Substitutions in a minibinder against a DUF2794 protein

The starting design is a 94-residue minibinder that lays its strands against a DUF2794 domain-containing protein from Rhodospirillales.

Target: MTAVYYLNKGKKTSHQITFNKHELGQLLSVYSQRVAKGEWRDYAIDMLGDCAIFSIFRHAHETPLFAVVKSMGHKNRYEEYTVFNGHKKLKRTRNLSEALDVFNNNILHPVSH

Starting binder: GSLNMTLEDLLQKIKETGKDSVDIPVEVRHKGEIIKATLEVTLDEAESMARDGRVIQYTFDLPGDRVLSILMWFVDNDNVDLLIHVRPKRYFNQ

Co-folded model of the target and the binder:
């Protein structure tokens, strides 16, 4: 038996930090490359008022593997992007392309210093 | 999902209402559920999509502590499209 829901008009966000068209395009491009490689399985986008979050999952309904968070920087002076792996911050920057480089770097196997 | 419309089509639909907005019905099929919802688009929002690349988010509460999230955005130079998610509520960063 198919459940059918009839919903009124949804709540629209206003006066929020959001991803714009250009940012969303960049995020989805990176996501599509990783899905093609079989590394990522699902994503979600949340715009929560004071931040916007692009979440990346290995499996649906689990804690995100990665997240890209757009939010106001220190003392609300600028927008910034923070990349998380679980709860660990991997990168924080004012440039989305630089934030996304965390995922696109096919640097040699880690030879750390 | 696709709306099979351009931004010009959206602007024309708004003009045809004689008001500052149009209501766009959508149907979402998700895991054996059919969800019928309405997306209101104002002229100002549609113009912001064209001019500023604005993405419009709509959220709807669903049973089972879930949210339907629909993002309306301008894809390529011509097309308005929807990104649709049904997700459990999240306590990200908690």
């Amino acid at each position: 038996m198919t459940a059918v829901y009839y919903l009124n008009k949804g709540k629209k966000t206003s006066h929020q930090i959001t991803f714009n068209k250009h940012e969303l395009g960049q995020l989805l491009s990176v996501y599509s490359q990783r899905v093609a490689k079989g590394e990522w399985r699902d994503y979600a986008i949340d715009m929560l008022g004071d931040c916007a979050i692009f979440s990346i999952f290995r499996h649906a309904h689990e804690t995100p593997l990665f997240a890209v968070v757009k939010s106001m920087g220190h003392k609300n002076r600028y927008e910034e992007y923070t990349v998380f792996n679980g709860h660990k911050k991997l990168k924080r920057t004012r440039n989305l392309s630089e934030a996304l480089d965390v995922f696109n770097n096919n640097i040699l196997h880690p030879v750390s210093h | 999902g696709s709306l099979n419309m351009t931004l010009e089509d959206l602007l024309q639909k708004i003009k045809e209402t004689g008001k500052d907005s149009v209501d766009i019905p959508v149907e979402v099929r998700h895991k054996g559920e059919i969800i019928k919802a309405t997306l209101e688009v104002t002229l100002d929002e549609a113009e912001s999509m064209a001019r500023d690349g604005r993405v419009i988010q709509y959220t709807f509460d669903l049973p089972g502590d879930r949210v339907l999230s629909i993002l309306m955005w301008f894809v390529d130079n011509d097309n308005v499209d929807l990104l649709i998610h049904v997700r459990p509520k999240r306590y990200f960063n908690q």

Binder strands 2 and 3 pair with the target's N-terminal stretch, between A3 and T13. Strands 3 to 5 cover a hydrophobic patch of target L24, L28, I45 and M47, while strand 5 and the following loop reach target Y43, D46 and F57. All structures and binding effects here are computed, and only experiments could confirm them. Each round alters the best binder so far, called the reference.

1. R87Y/R90V removes a strand 5 salt bridge to target D46 and a loop contact with target F57. The pair is predicted to be neutral and is not kept. Y87 rests on target A44 and V90 has no stable partner, so new packing may offset the losses.

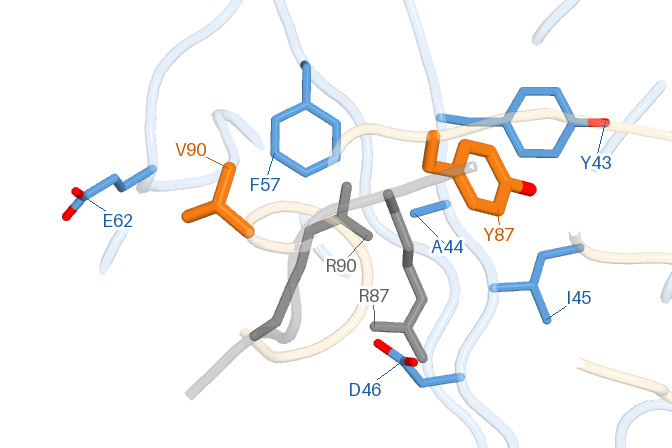
R87Y/R90V near target A44, D46 and F57, with old side chains gray, new ones orange and target residues blue. In every panel, a dashed line is a polar contact in that particular model; some don't hold up in repeat predictions, and the text doesn't count them.

2. D23W/S69W replaces a strand 1 aspartate paired with target K9 and a strand 4 serine grazing target I45. The modelled interaction gets weaker. W69 packs against I45 and hydrogen-bonds to its backbone, but W23 loses the salt bridge; either change could be responsible.

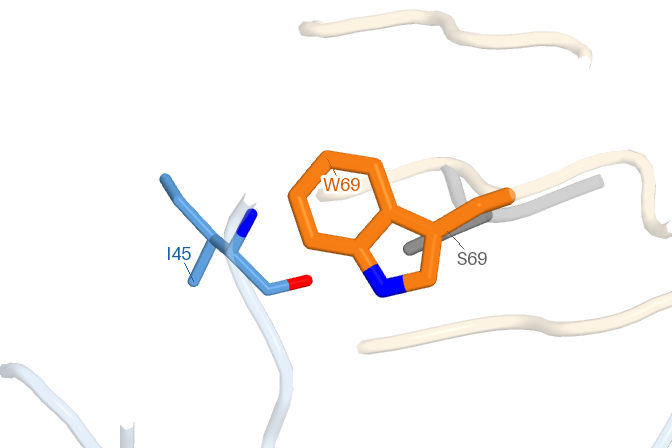
S69W beside target I45.

3. H85L changes a strand 5 histidine lying against target Y43. This is predicted to impair binding. Leucine still meets Y43, which suggests that hydrophobic contact alone is not enough here.

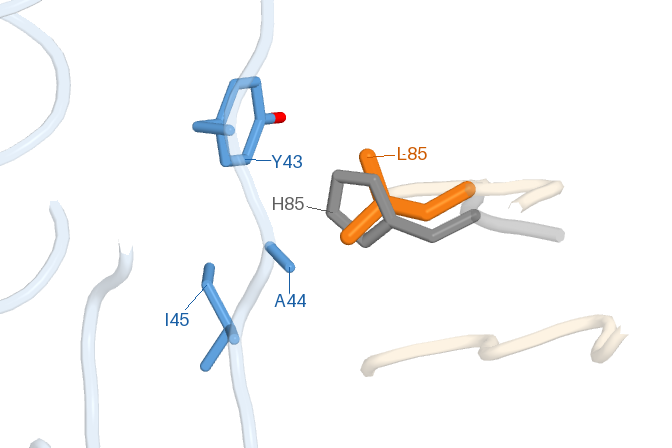
H85L with target Y43, A44 and I45.

4. Y58F/W73F alters a strand 3 tyrosine on target K12 and a strand 4 tryptophan spanning target K21, L24, G25 and L28. The variant comes out behind in the prediction. F58 retains K12, whereas F73 reaches only L24. Reduced coverage of the target helix is a plausible cause, though neither substitution is tested alone.

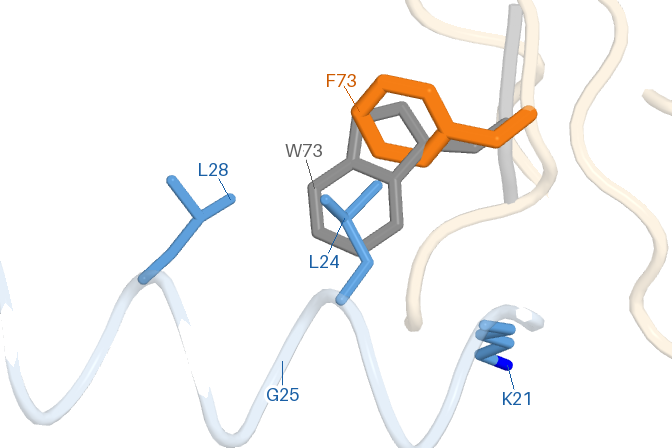
W73F with target K21, L24, G25 and L28.

5. Q57R replaces a strand 3 glutamine that pairs backbones with target T13 and touches target M47. It is a poorer predicted binder. Arginine keeps both contacts and adds a salt bridge to target D46, but binder L83 leaves target L28, so the longer side chain may disturb the fit.

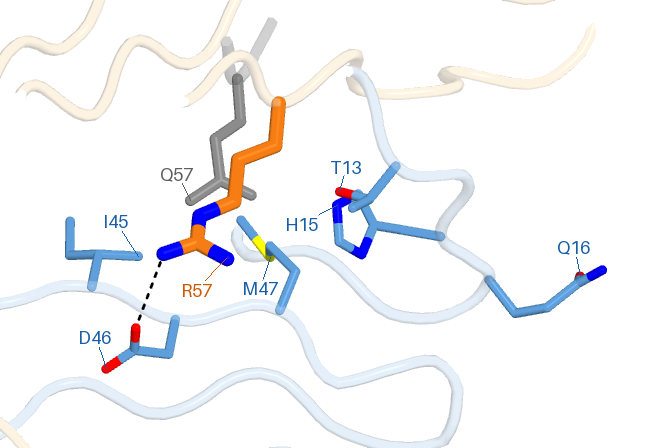
Q57R among target T13, D46 and M47.

6. I35F changes a strand 2 isoleucine packed against target Y5 and L7. It is predicted to improve binding and becomes the reference. Phenylalanine has the same partners, and binder K36 gains target V4. The broad ring probably fits this aromatic and aliphatic surface more fully.

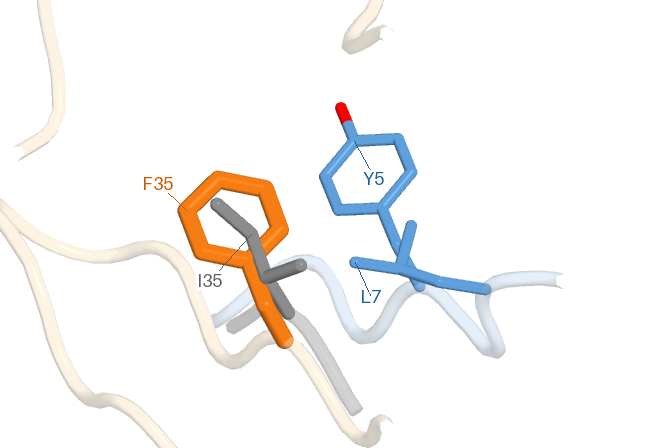
I35F against target Y5 and L7.

7. L68R replaces a strand 4 leucine that only brushes target L7. The modelled interaction gets much weaker. Arginine finds no lasting partner, binder G32 loses its backbone bond to target A3, and binder R90 its salt bridge to target D46. A charge here may upset the binder's own packing.

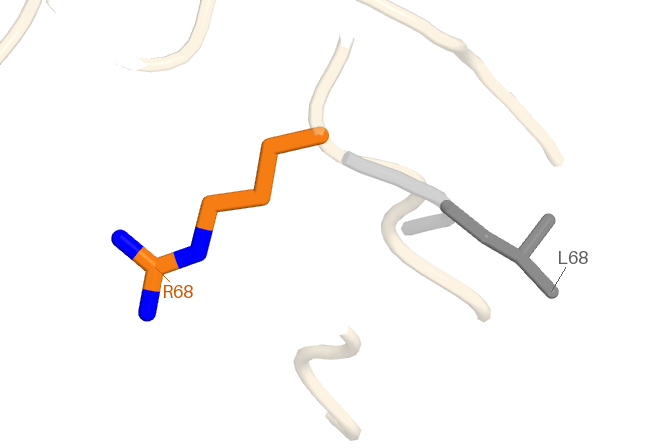
L68R, with the previous binder superposed on the new pose.

8. H85K returns to the histidine on target Y43. This is a far better predicted binder and is carried forward. Lysine preserves that packing and adds a salt bridge to target D42. Given the leucine result, the positive tip likely accounts for the gain.

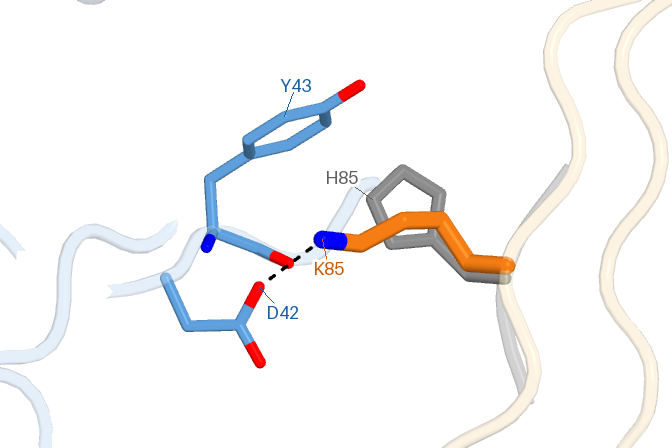
H85K with target D42 and Y43.

9. K36V alters a strand 2 lysine that touches target V4 and Y6 and pairs backbones with target Y5 and L7. Predicted binding is about the same, so lysine stays. Valine keeps all but the V4 contact, suggesting that the backbone does most of the work.

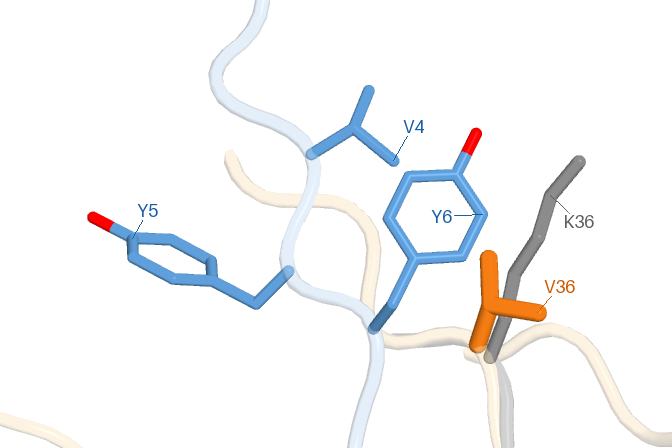
K36V alongside target V4, Y5 and Y6.

10. V67E/V75D replaces two strand 4 valines, neither in steady contact with the target. The pair is predicted to be beneficial, and both enter the reference. D75 just reaches target K21, while E67 sits near the like-charged target D46. Elsewhere, binder E45 gains a hydrogen bond to target S14, and binder R54 one to the target Q16 backbone. The local contacts explain little, and neither substitution can be credited alone.

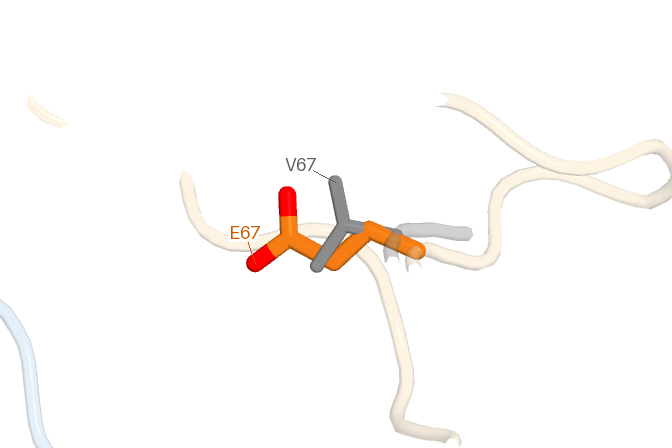
V67E, with no target residue near enough to draw.

11. R90Y changes the loop arginine, which now touches target A44, forms a salt bridge with D46 and hydrogen-bonds to S55. It is predicted to be deleterious. Tyrosine lies on target A44 and F57 without those polar bonds. Their loss probably matters; R90 lacked them in the starting design, where its replacement was tolerated alongside R87Y.

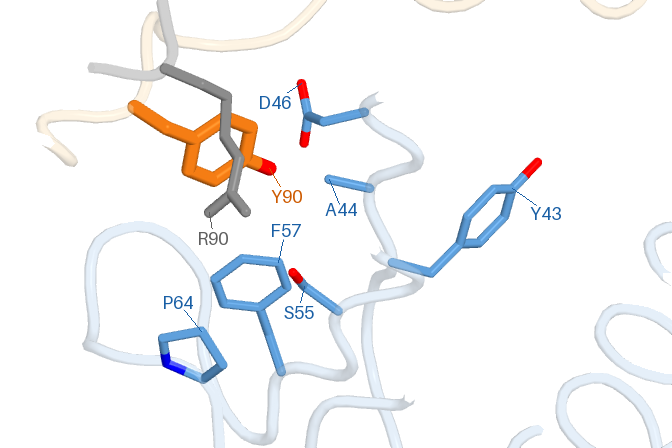
R90Y with target A44, D46, S55 and F57.

12. D75W replaces the aspartate at the fringe of target K21. The modelled interaction weakens. Tryptophan also just grazes K21, but that lysine loses its hydrogen bond to binder F74 and its salt bridge to binder D76. A bulky ring may disrupt this polar arrangement.

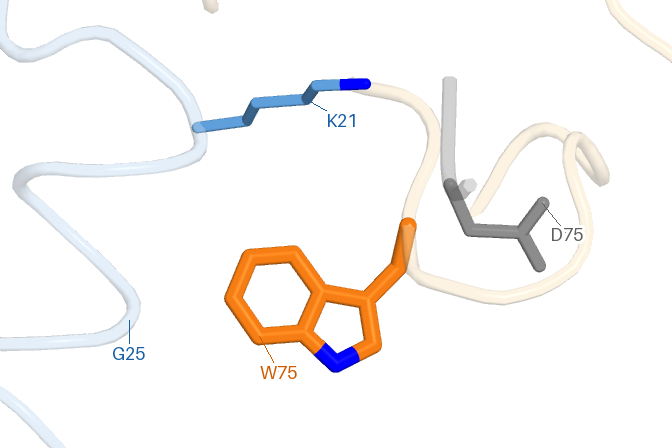
D75W near target K21 and G25.

13. L71F changes a strand 4 leucine nestled among target L24, I45 and M47. The prediction puts it behind the reference. Phenylalanine holds I45 and M47 but loses L24, so a branched side chain seems to match this patch better than a flat ring.

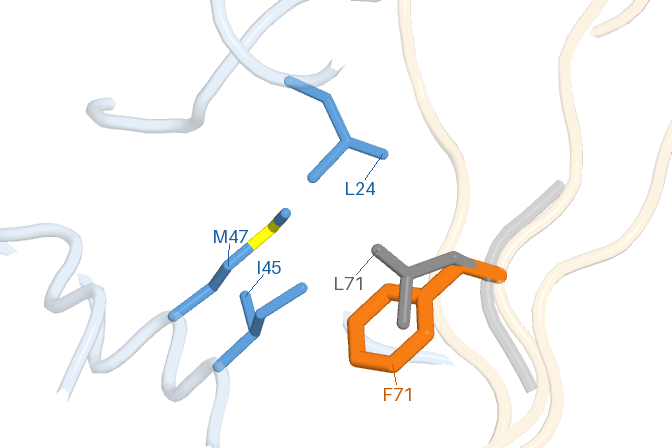
L71F among target L24, I45 and M47.

14. A37Y/F92H alters a strand 2 alanine on target L7 and a loop phenylalanine on target D46 and L48. Together they are predicted to impair binding. Both keep their partners, and H92 adds a hydrogen bond to D46, but binder R54 loses its bonds to target Q16 and T18. The contacts do not reveal which substitution is costly.

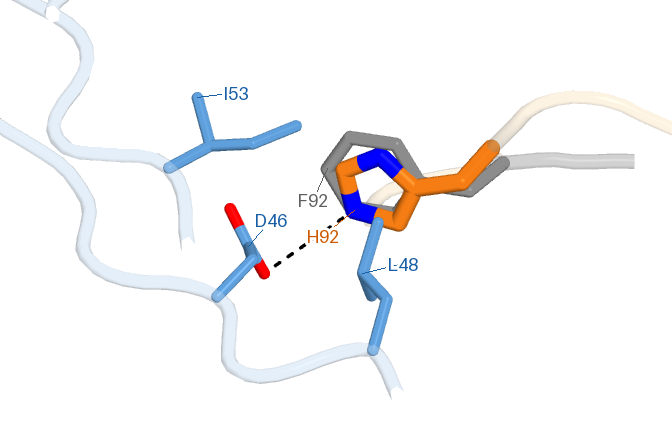
F92H with target D46, L48 and I53.

15. Y58W enlarges the aromatic residue against target K12. It comes out level in the prediction, and tyrosine is retained. Tryptophan packs on the same lysine, so either ring apparently serves.

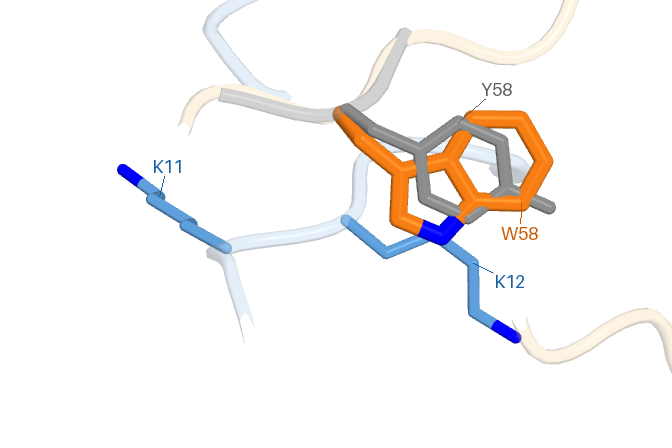
Y58W beside target K11 and K12.

16. R54S shortens a loop arginine hydrogen-bonded to target T18 and the Q16 backbone. The change is predicted to be neutral, leaving the reference as it is. Serine makes no persistent contact, implying that these bonds add little and are unlikely to explain round 14.

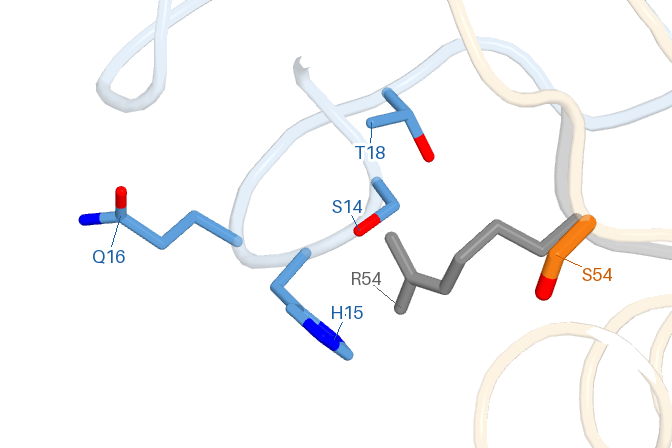
R54S near target Q16 and T18.

17. Q57V/R87K changes the glutamine now bonded to the target backbone at T13, I45 and M47, and the arginine engaging target D46 and the I45 backbone. The result is a far poorer predicted binder. V57 retains only packing on M47, and K87 only the D46 salt bridge. The missing hydrogen bonds are the likely cost, though it cannot be divided between the two.

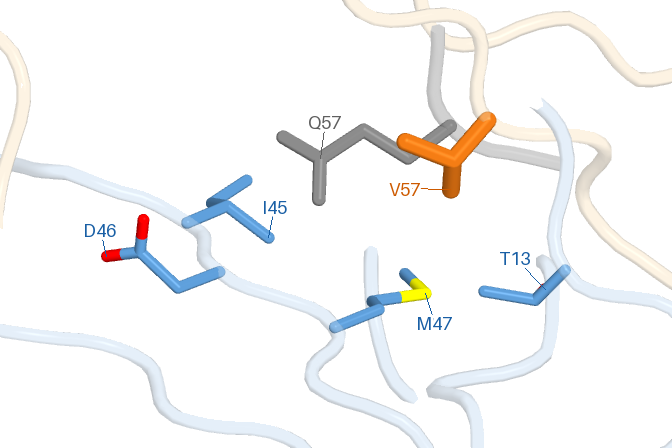
Q57V with target T13, I45 and M47.

18. L83Y/R87M replaces a strand 5 leucine on target L28 and that same arginine. The pair is predicted to be strongly deleterious. Y83 packs against and hydrogen-bonds to target Y43 instead, while M87 touches target D42 and F57 without arginine's polar bonds. Either loss could matter, and round 1 cautions against blaming position 87 alone.

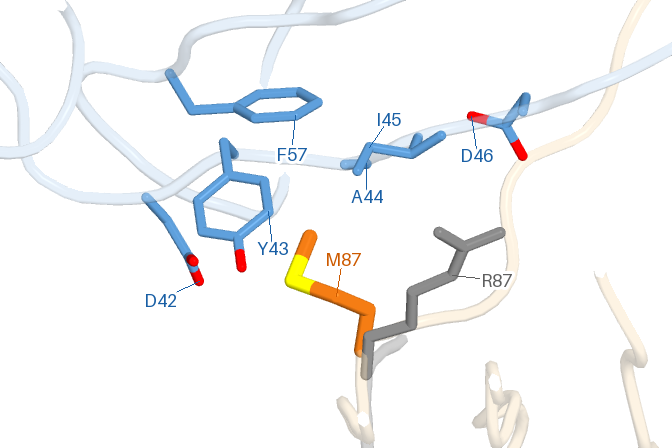
R87M with target D42, I45, D46 and F57.

19. F92V shrinks the loop residue lying on target D46 and L48. The modelled interaction gets weaker. Valine has no stable target contact, probably because it is too short to reach this surface.

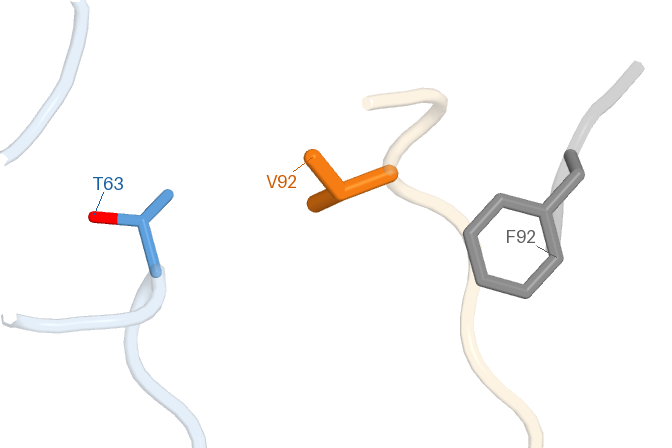
F92V near target T63, with the previous binder superposed on the new pose.

The best design is that of round 10, carrying I35F/V67E/V75D/H85K. It is a far better predicted binder than the start, and its interface is modelled with confidence.

Final binder: GSLNMTLEDLLQKIKETGKDSVDIPVEVRHKGEIFKATLEVTLDEAESMARDGRVIQYTFDLPGDRELSILMWFDDNDNVDLLIKVRPKRYFNQ

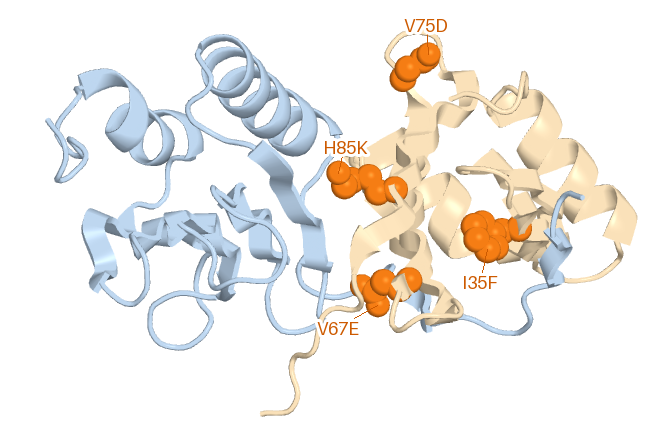
The final complex, with the target pale blue, the binder pale orange and side chains that differ from the start as orange spheres.

The predictions favor a binder that pairs backbones with the target's N-terminal stretch through positions 34, 36, 57 and 59, with an aromatic ring at 35 over target Y5 and L7. On the hydrophobic patch they prefer leucine at 71 and, judging from paired substitutions, tryptophan at 73 and leucine at 83. Around target D42 and D46 they favor long, positive side chains, most clearly binder K85, then R90 and less certainly R87, with phenylalanine at 92. Glutamine suits binder position 57, where it can hydrogen-bond to the target backbone, and acids at 67 and 75 are favored as a pair.

Binder positions 36, 54 and 58 tolerate the alternatives tried. The predictions argue against arginine at 57 or 68, leucine at 85, valine at 92, and the aromatic replacements tried at 71, 75 and 90.